A glutamate on a helix of a bacterial DUF86 domain-containing protein lies at the center of the site considered here, with further acidic side chains and a hydrophobic patch nearby. The binder is a nanobody (VHH), numbered sequentially along its chain. Nothing is measured in the laboratory: every structure and every effect comes from computational prediction.

Target sequence: MVKHSLLTAKMMMAEEFIGRVREKLPASFATFETDRDLQDLVLFNLIQAIQTCVDIAAHIISDERMGAAGSMNEFFYRLQEKGVITVDLTQRLVKAVGFRNVCVHGYLDLDFNVAYQAAATGITDLEDFLAAVVRRYLS

Starting nanobody: EVQLVESGGGQVETGGSLRLSCQASGSLSSIYRIAWFRQRPGKEREFVATILLVLGRTTYGSSVKGRFTISRDNAKSTVYLQMNSLKPEDTAVYYCYARLEGRSSWGQGTQVTVSS

Structure prediction before any mutation:
Amino acid sequence: MVKHSLLTAKMMMAEEFIGRVREKLPASFATFETDRDLQDLVLFNLIQAIQTCVDIAAHIISDERMGAAGSMNEFFYRLQEKGVITVDLTQRLVKAVGFRNVCVHGYLDLDFNVAYQAAATGITDLEDFLAAVVRRYLS
Amino acid sequence: EVQLVESGGGQVETGGSLRLSCQASGSLSSIYRIAWFRQRPGKEREFVATILLVLGRTTYGSSVKGRFTISRDNAKSTVYLQMNSLKPEDTAVYYCYARLEGRSSWGQGTQVTVSS
């Protein structure tokens, strides 16, 4: 059984990072493209938001004994198998993990138009994940 | 599906205040977050504020932080946006937004006009 207090704390961490992305992401790519401090601030918080969502998934899998999982993507696939998240949401979250990995391993070569689009649309994917967690475990 | 109806828009002078309301169909308890977005003339729709209805956290866009406050009244199934220290740049159509089970719902919008 998932402990509500620990799950809530992890969710508040994820929401903090998501909130910083929403606060700082400019309405246009033109503004984002030319401001290196803004790029770093947005992307750091996006990466942390994605990582925190992965950590939430891993925590649920462990506490619910949903079987072994060896990778970040596998955590989300396991939740899909158990009906916690839909196939569509799972695919969107797997893409978010892919983006996070690109950022971690190739930040200096990052395509900032791709990064802007990932921030602008990817936040909704993480928010959908957190909503599914609340609906299933905290409501 | 959730239906959202905004109200409270109007014309106000620079430095003034307005309170927008967003009434949701059904109980707020079924909705994880409600947000306000706005669209200024000739611009893309931009984030203004959000409230997490279960967790209670609020978040504001940088252009409104410190001036706008989002709140809720569960008994009335209503979320509010208190807008203080209004500026001409705040002139926009304000939209209430919710997302439930992967589906987005937008209100019709309410016009806010801040005169110099």

In the starting model, binder Tyr32 and Arg33 of CDR1 meet that glutamate, target Glu15. CDR2 lies along the same helix, and binder Arg99 of CDR3 pairs with target Asp128. All substitutions are in the binder. Each variant is built on and compared with the template, the best design so far.

## Variant 1

The Arg33Lys + Val54Ile + Arg57Ala variant's predicted affinity stays about level with the template, which is kept. Lys33 preserves the salt bridges to target Glu15 and Glu127, and Ile54 in CDR2 adds target Ser139 to its contact with Val134. Ala57, also in CDR2, gives up the salt bridge to target Glu16 and touches only Met12. The pose shifts and new framework contacts form, so gains may be offsetting losses.

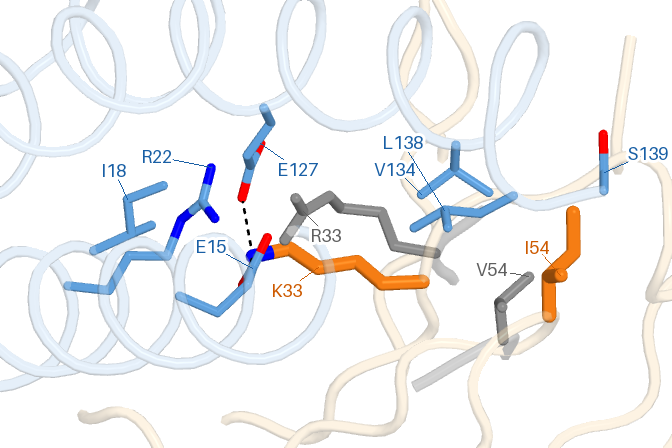
Arg33Lys and Val54Ile near target Glu15, Glu127, Val134 and Ser139, with old side chains gray, new ones orange and target residues blue. These views use one predicted model apiece and draw its polar contacts as dashes; the text goes by what most predictions agree on, which may be fewer bonds.

## Variant 2

For the Gly102Arg variant, the modelled interface is far weaker. Gly102 in CDR3 only grazes target Asp128, and with arginine the binder cannot be placed reliably. Although the charge suits an aspartate, the loop may need glycine's small size or flexibility.

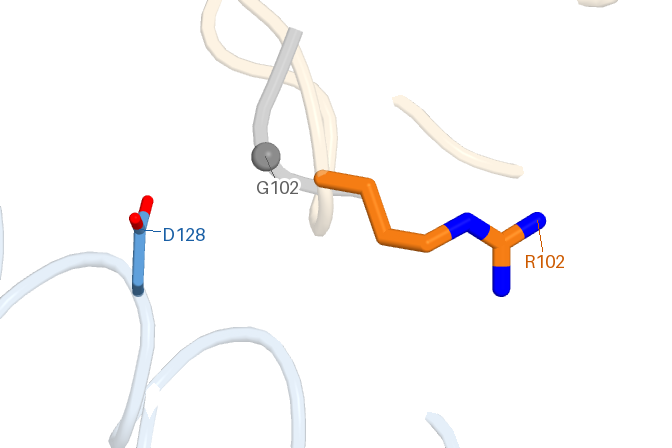
Gly102Arg laid onto the template's pose, beside target Asp128.

## Variant 3

Tyr32Leu + Arg57Asn + Leu100Met is flagged as probably far looser than the template. No dependable pose emerges. Leucine cannot reproduce the hydrogen bond from Tyr32 to target Glu15, and asparagine lacks the charge that pairs Arg57 with target Glu16. Leu100 in CDR3 has no lasting contact to lose. The individual effects cannot be separated.

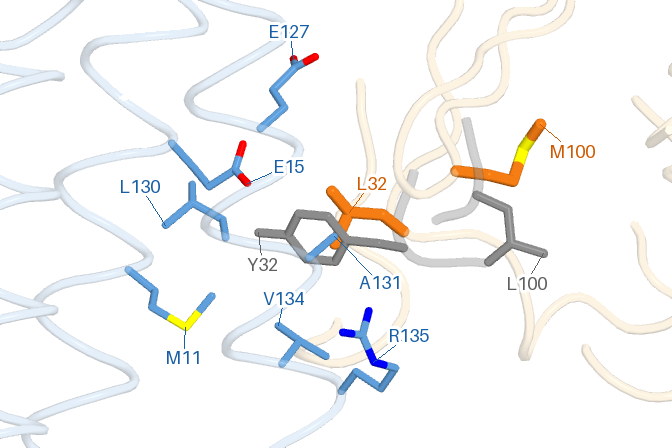
Tyr32Leu and Leu100Met with target Glu15, Leu130, Ala131 and Val134.

## Variant 4

Ser29Leu + Arg33Lys + Arg103Val is likely beneficial for predicted binding, and this variant becomes the template. Lys33 keeps the salt bridges to target Glu15 and Glu127, though it sits near the like-charged target Arg22. Positions 29 in CDR1 and 103 in CDR3 make no stable contact before or after. The contacts do not explain the gain, and no single substitution can be credited.

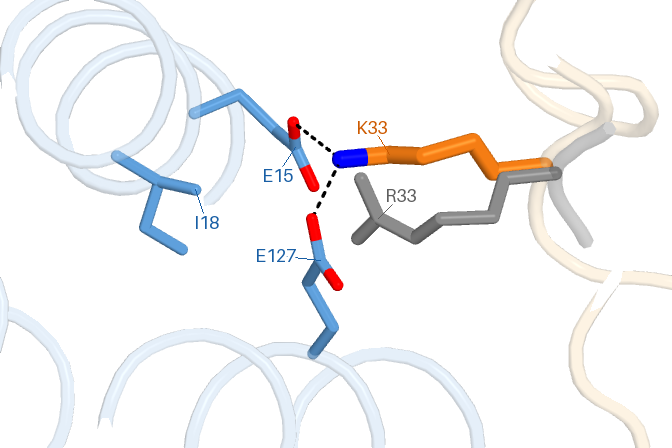
Arg33Lys with target Glu15, Ile18 and Glu127.

## Variant 5

The Tyr32Leu + Leu52Met + Tyr97Arg variant's predicted affinity falls far below the template's. The model finds no convincing arrangement of the complex. In the template, Tyr32 bonds to target Glu15, Leu52 in CDR2 rests on target Met12 and Glu15, and Tyr97 in CDR3 brushes target Thr124. Tyr32Leu is shared with variant 3, which makes it a suspect without isolating it.

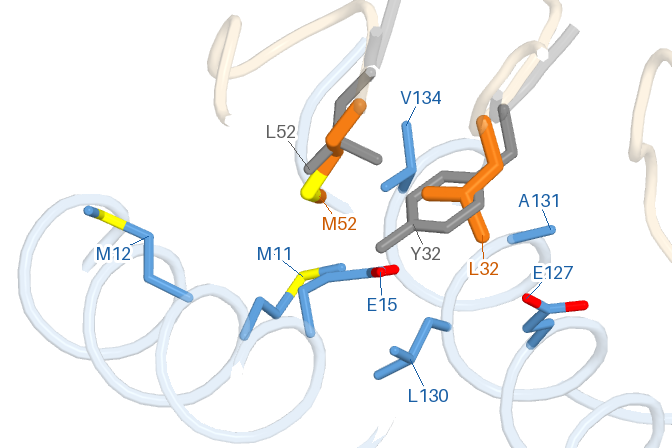
Tyr32Leu and Leu52Met with target Met12, Glu15, Leu130 and Val134.

## Variant 6

For the Lys33Ile variant, the interface is predicted to bind far worse. The salt bridges to target Glu15 and Glu127 disappear, and isoleucine scarcely reaches Glu127. This lone substitution suggests that the acidic pair needs a long, positively charged partner.

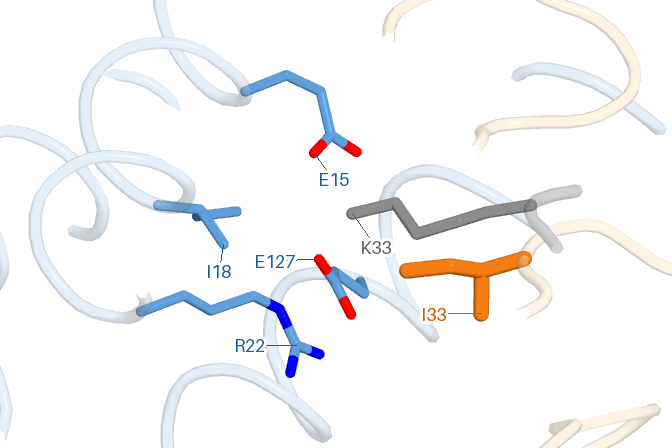
Lys33Ile with target Glu15, Arg22 and Glu127.

## Variant 7

Tyr97Thr is flagged as probably looser than the template. The faint contact between Tyr97 and target Thr124 is lost, which seems too little to explain the decline. The aromatic ring may instead support the binder's own loop structure.

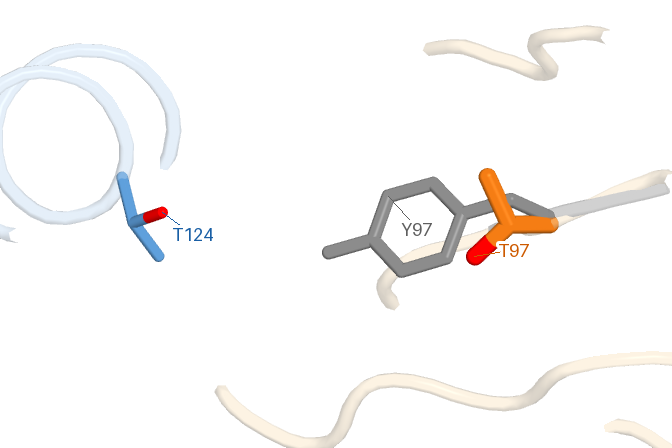
Tyr97Thr near target Thr124.

## Variant 8

Leu52Thr is expected to benefit binding and is carried into the template. Thr52 lets go of target Met12 but stays against Glu15. Binder Arg57 gains packing on target Glu15 and Glu16, and binder Thr59 on target Gly19. A smaller, more polar side chain plausibly suits the neighboring carboxylate and lets CDR2 settle against the helix.

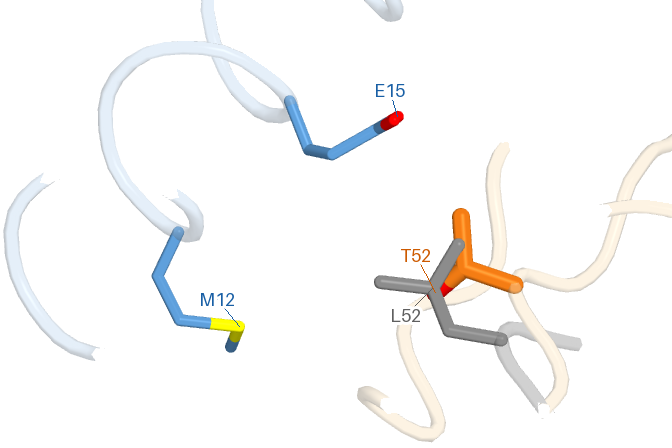
Leu52Thr with target Met12 and Glu15.

## Variant 9

The Tyr32Met + Lys33Asn + Arg57Lys variant's computed affinity sinks far below the template's. Met32 holds none of the tyrosine's contacts, and the short, neutral Asn33 forms no salt bridge. Lys57 still pairs with target Glu16 but leaves Met12 and Glu15. The losses in CDR1 are the likeliest cause, and a new hydrogen bond from binder Thr52 to target Glu15 does not make up for them.

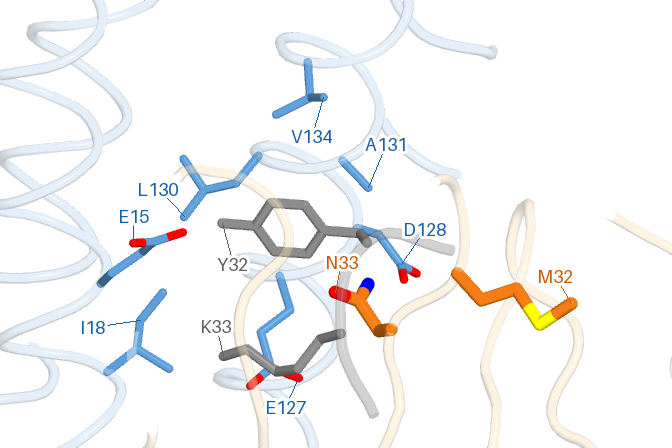
Tyr32Met and Lys33Asn with target Glu15, Glu127, Ala131 and Val134.

## Variant 10

For the Leu55Ile + Arg57Tyr + Thr59Asn variant, predicted binding is about unchanged, so the template stands. In CDR2, Ile55 keeps target Met11 and trades Met12 for Thr8. Tyr57 replaces the salt bridge to target Glu16 with a hydrogen bond, while Asn59 adds one to the backbone of target Gly19. This edge of the interface appears to accept alternative chemistry.

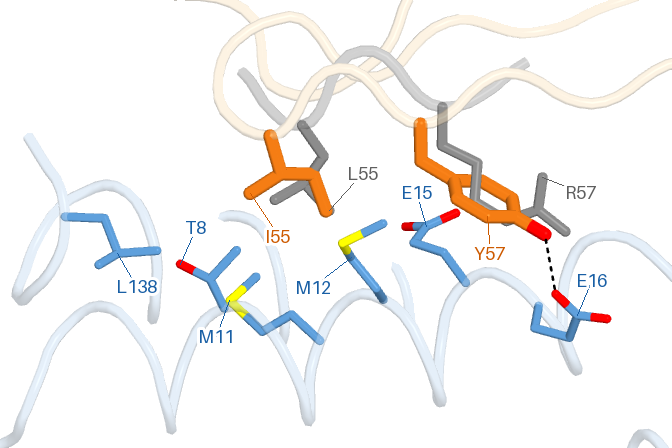
Leu55Ile and Arg57Tyr with target Thr8, Met11, Met12 and Glu16.

## Variant 11

Lys33Arg + Leu55Met + Gly102Glu is flagged as probably much looser than the template. The pose shifts, and Arg33 pairs with target Glu127 but not Glu15. Met55 extends its packing to target Thr8 and Glu15. Glu102 gains a salt bridge to target Arg92 and a hydrogen bond to Thr86, but lies close to the target's acidic Asp88 and Asp128. Repulsion there may contribute, as may the loss of glycine itself.

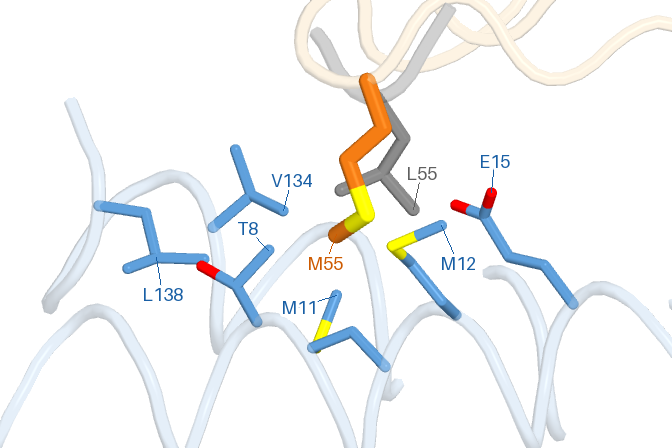
Leu55Met with target Thr8, Met11, Met12 and Glu15.

## Variant 12

Val54Ile is likely neutral for predicted binding and is not adopted here. Isoleucine rests against target Val134 just as valine does, and its extra carbon finds no new partner.

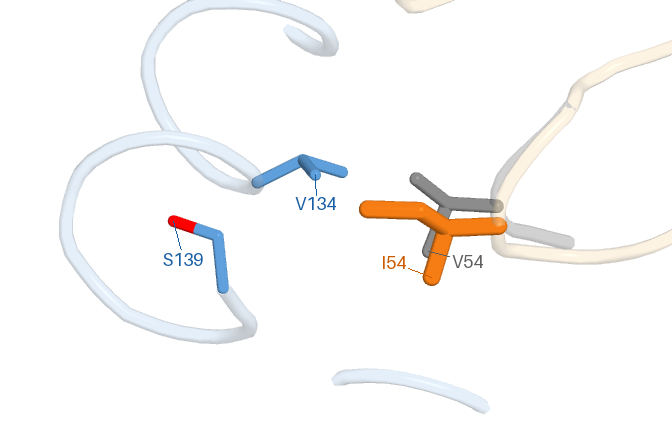
Val54Ile near target Val134 and Ser139.

## Variant 13

The Thr52Lys + Leu55Tyr + Gly102Glu variant's expected affinity drops far below the template's. No reliable binding geometry is obtained. Larger side chains replace Thr52, beside target Glu15, and Leu55, on target Met11 and Met12, so crowding is possible. Glu102 also returns a negative charge to the vicinity of target Asp128, leaving the cause unresolved.

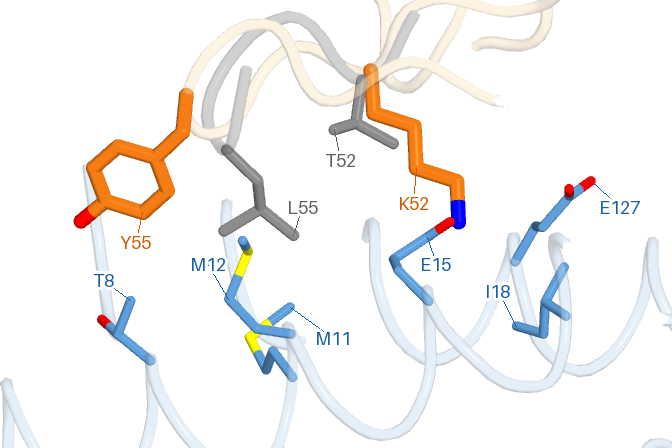
Thr52Lys and Leu55Tyr laid onto the template's pose, with target Met11, Met12 and Glu15.

## Variant 14

For the Tyr32Met + Lys33Asn + Glu101Met variant, the modelled interface binds far worse. The binder's position is too uncertain to assign contacts. Glu101 in CDR3 only skims target Arg135 in the template. As in variant 9, the more probable cause is removal of the CDR1 hydroxyl and charge that engage target Glu15.

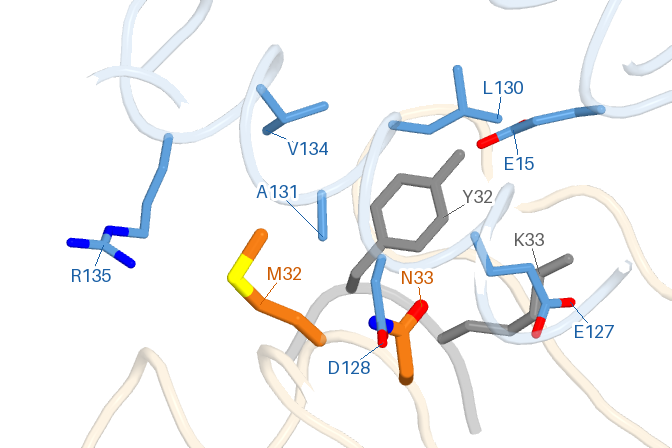
Tyr32Met and Lys33Asn with target Glu15, Glu127, Leu130 and Val134.

## Variant 15

Lys33Tyr + Arg57His + Arg99His is flagged as probably far weaker in binding than the template. Tyr33 merely lies against target Glu127, while His57 and His99 make hydrogen bonds in place of salt bridges to target Glu16 and Asp128, respectively. Binder Lys65 also loses its salt bridge to target Glu23. Stripping positive charge from opposite an acidic surface likely accounts for the decline.

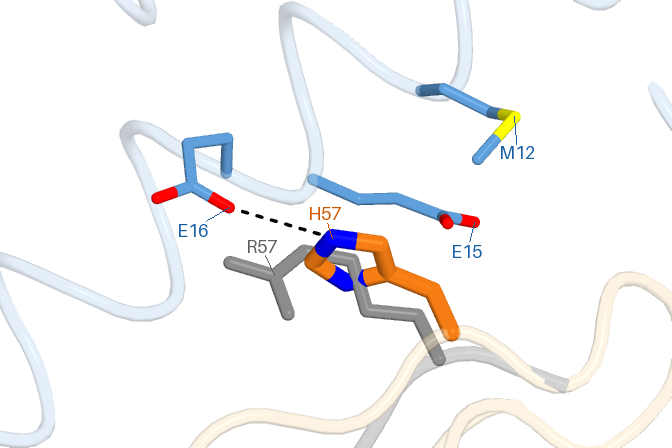
Arg57His with target Met12, Glu15 and Glu16.

## Variant 16

Leu53Ile + Val54Ile + Thr58Ile is predicted to benefit binding, and all three CDR2 substitutions enter the template. Position 54 still meets target Val134, while positions 53 and 58 have no persistent contact before or after. Val54Ile alone is neutral in variant 12, so the gain seems to need one or both of the others. The contacts offer no explanation, though a change in loop shape is possible.

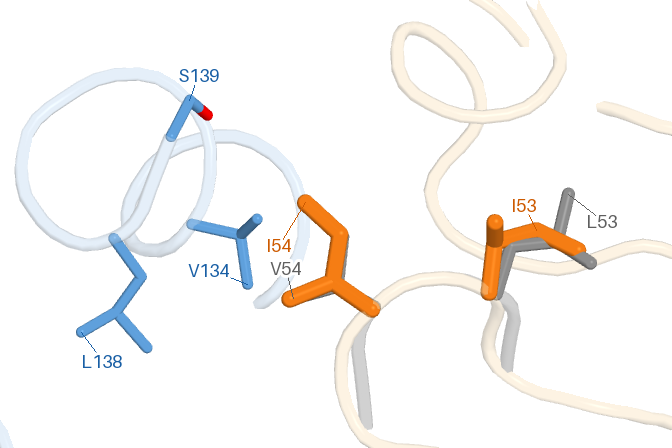
Leu53Ile and Val54Ile near target Val134, Leu138 and Ser139.

## Variant 17

The Tyr32Phe variant's predicted affinity falls far below the template's. Phenylalanine keeps the packing on target Glu15, Leu130, Ala131 and Val134 and adds Glu127, but cannot hydrogen-bond to Glu15. Binder Thr52 forms such a bond instead, without rescuing the interface. Since only the hydroxyl is removed, its bond to the glutamate appears critical.

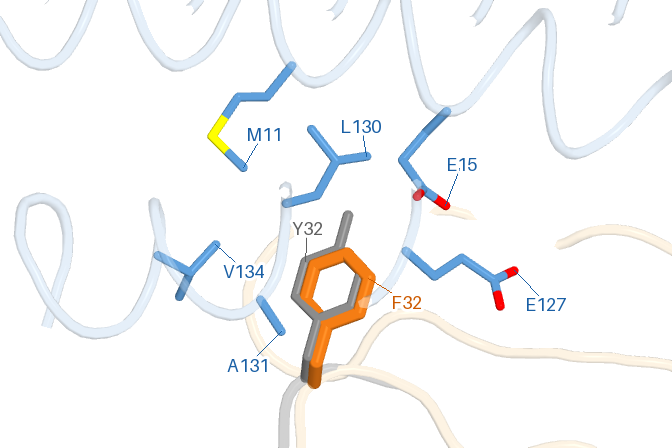
Tyr32Phe with target Glu15, Leu130, Ala131 and Val134.

## Final design

The best design overall is variant 16, which carries Ser29Leu + Arg33Lys + Leu52Thr + Leu53Ile + Val54Ile + Thr58Ile + Arg103Val. Its interface is modelled with confidence, and it is predicted to bind far better than the starting nanobody.

Final nanobody: EVQLVESGGGQVETGGSLRLSCQASGSLLSIYKIAWFRQRPGKEREFVATITIILGRITYGSSVKGRFTISRDNAKSTVYLQMNSLKPEDTAVYYCYARLEGVSSWGQGTQVTVSS

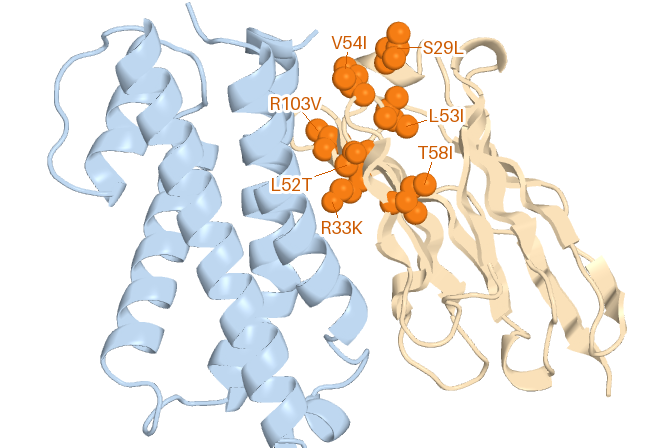
The final complex, with the target pale blue, the binder pale orange and side chains that differ from the start shown as orange spheres.

## What the target favors

The predictions favor a binder anchored on target Glu15. Binder position 32 calls for tyrosine, whose hydroxyl bonds to that glutamate while its ring covers target Leu130, Ala131 and Val134. Position 33 calls for a long cation, lysine in the best design, bridging target Glu15 and Glu127. At position 52, threonine is preferred to leucine.

Around this core, aliphatic side chains at binder positions 54 and 55 suit target Val134 and Met11. Binder Arg57, Lys65 and Arg99 complement target Glu16, Glu23 and Asp128, although none is tested alone and position 57 tolerates alanine or tyrosine in some combinations.

The predictions disfavor losing the hydroxyl at binder position 32 or the charge at 33, shrinking Tyr97 to threonine, and replacing Gly102 with a larger, charged residue. Additional contacts elsewhere do not compensate for a disrupted anchor at target Glu15.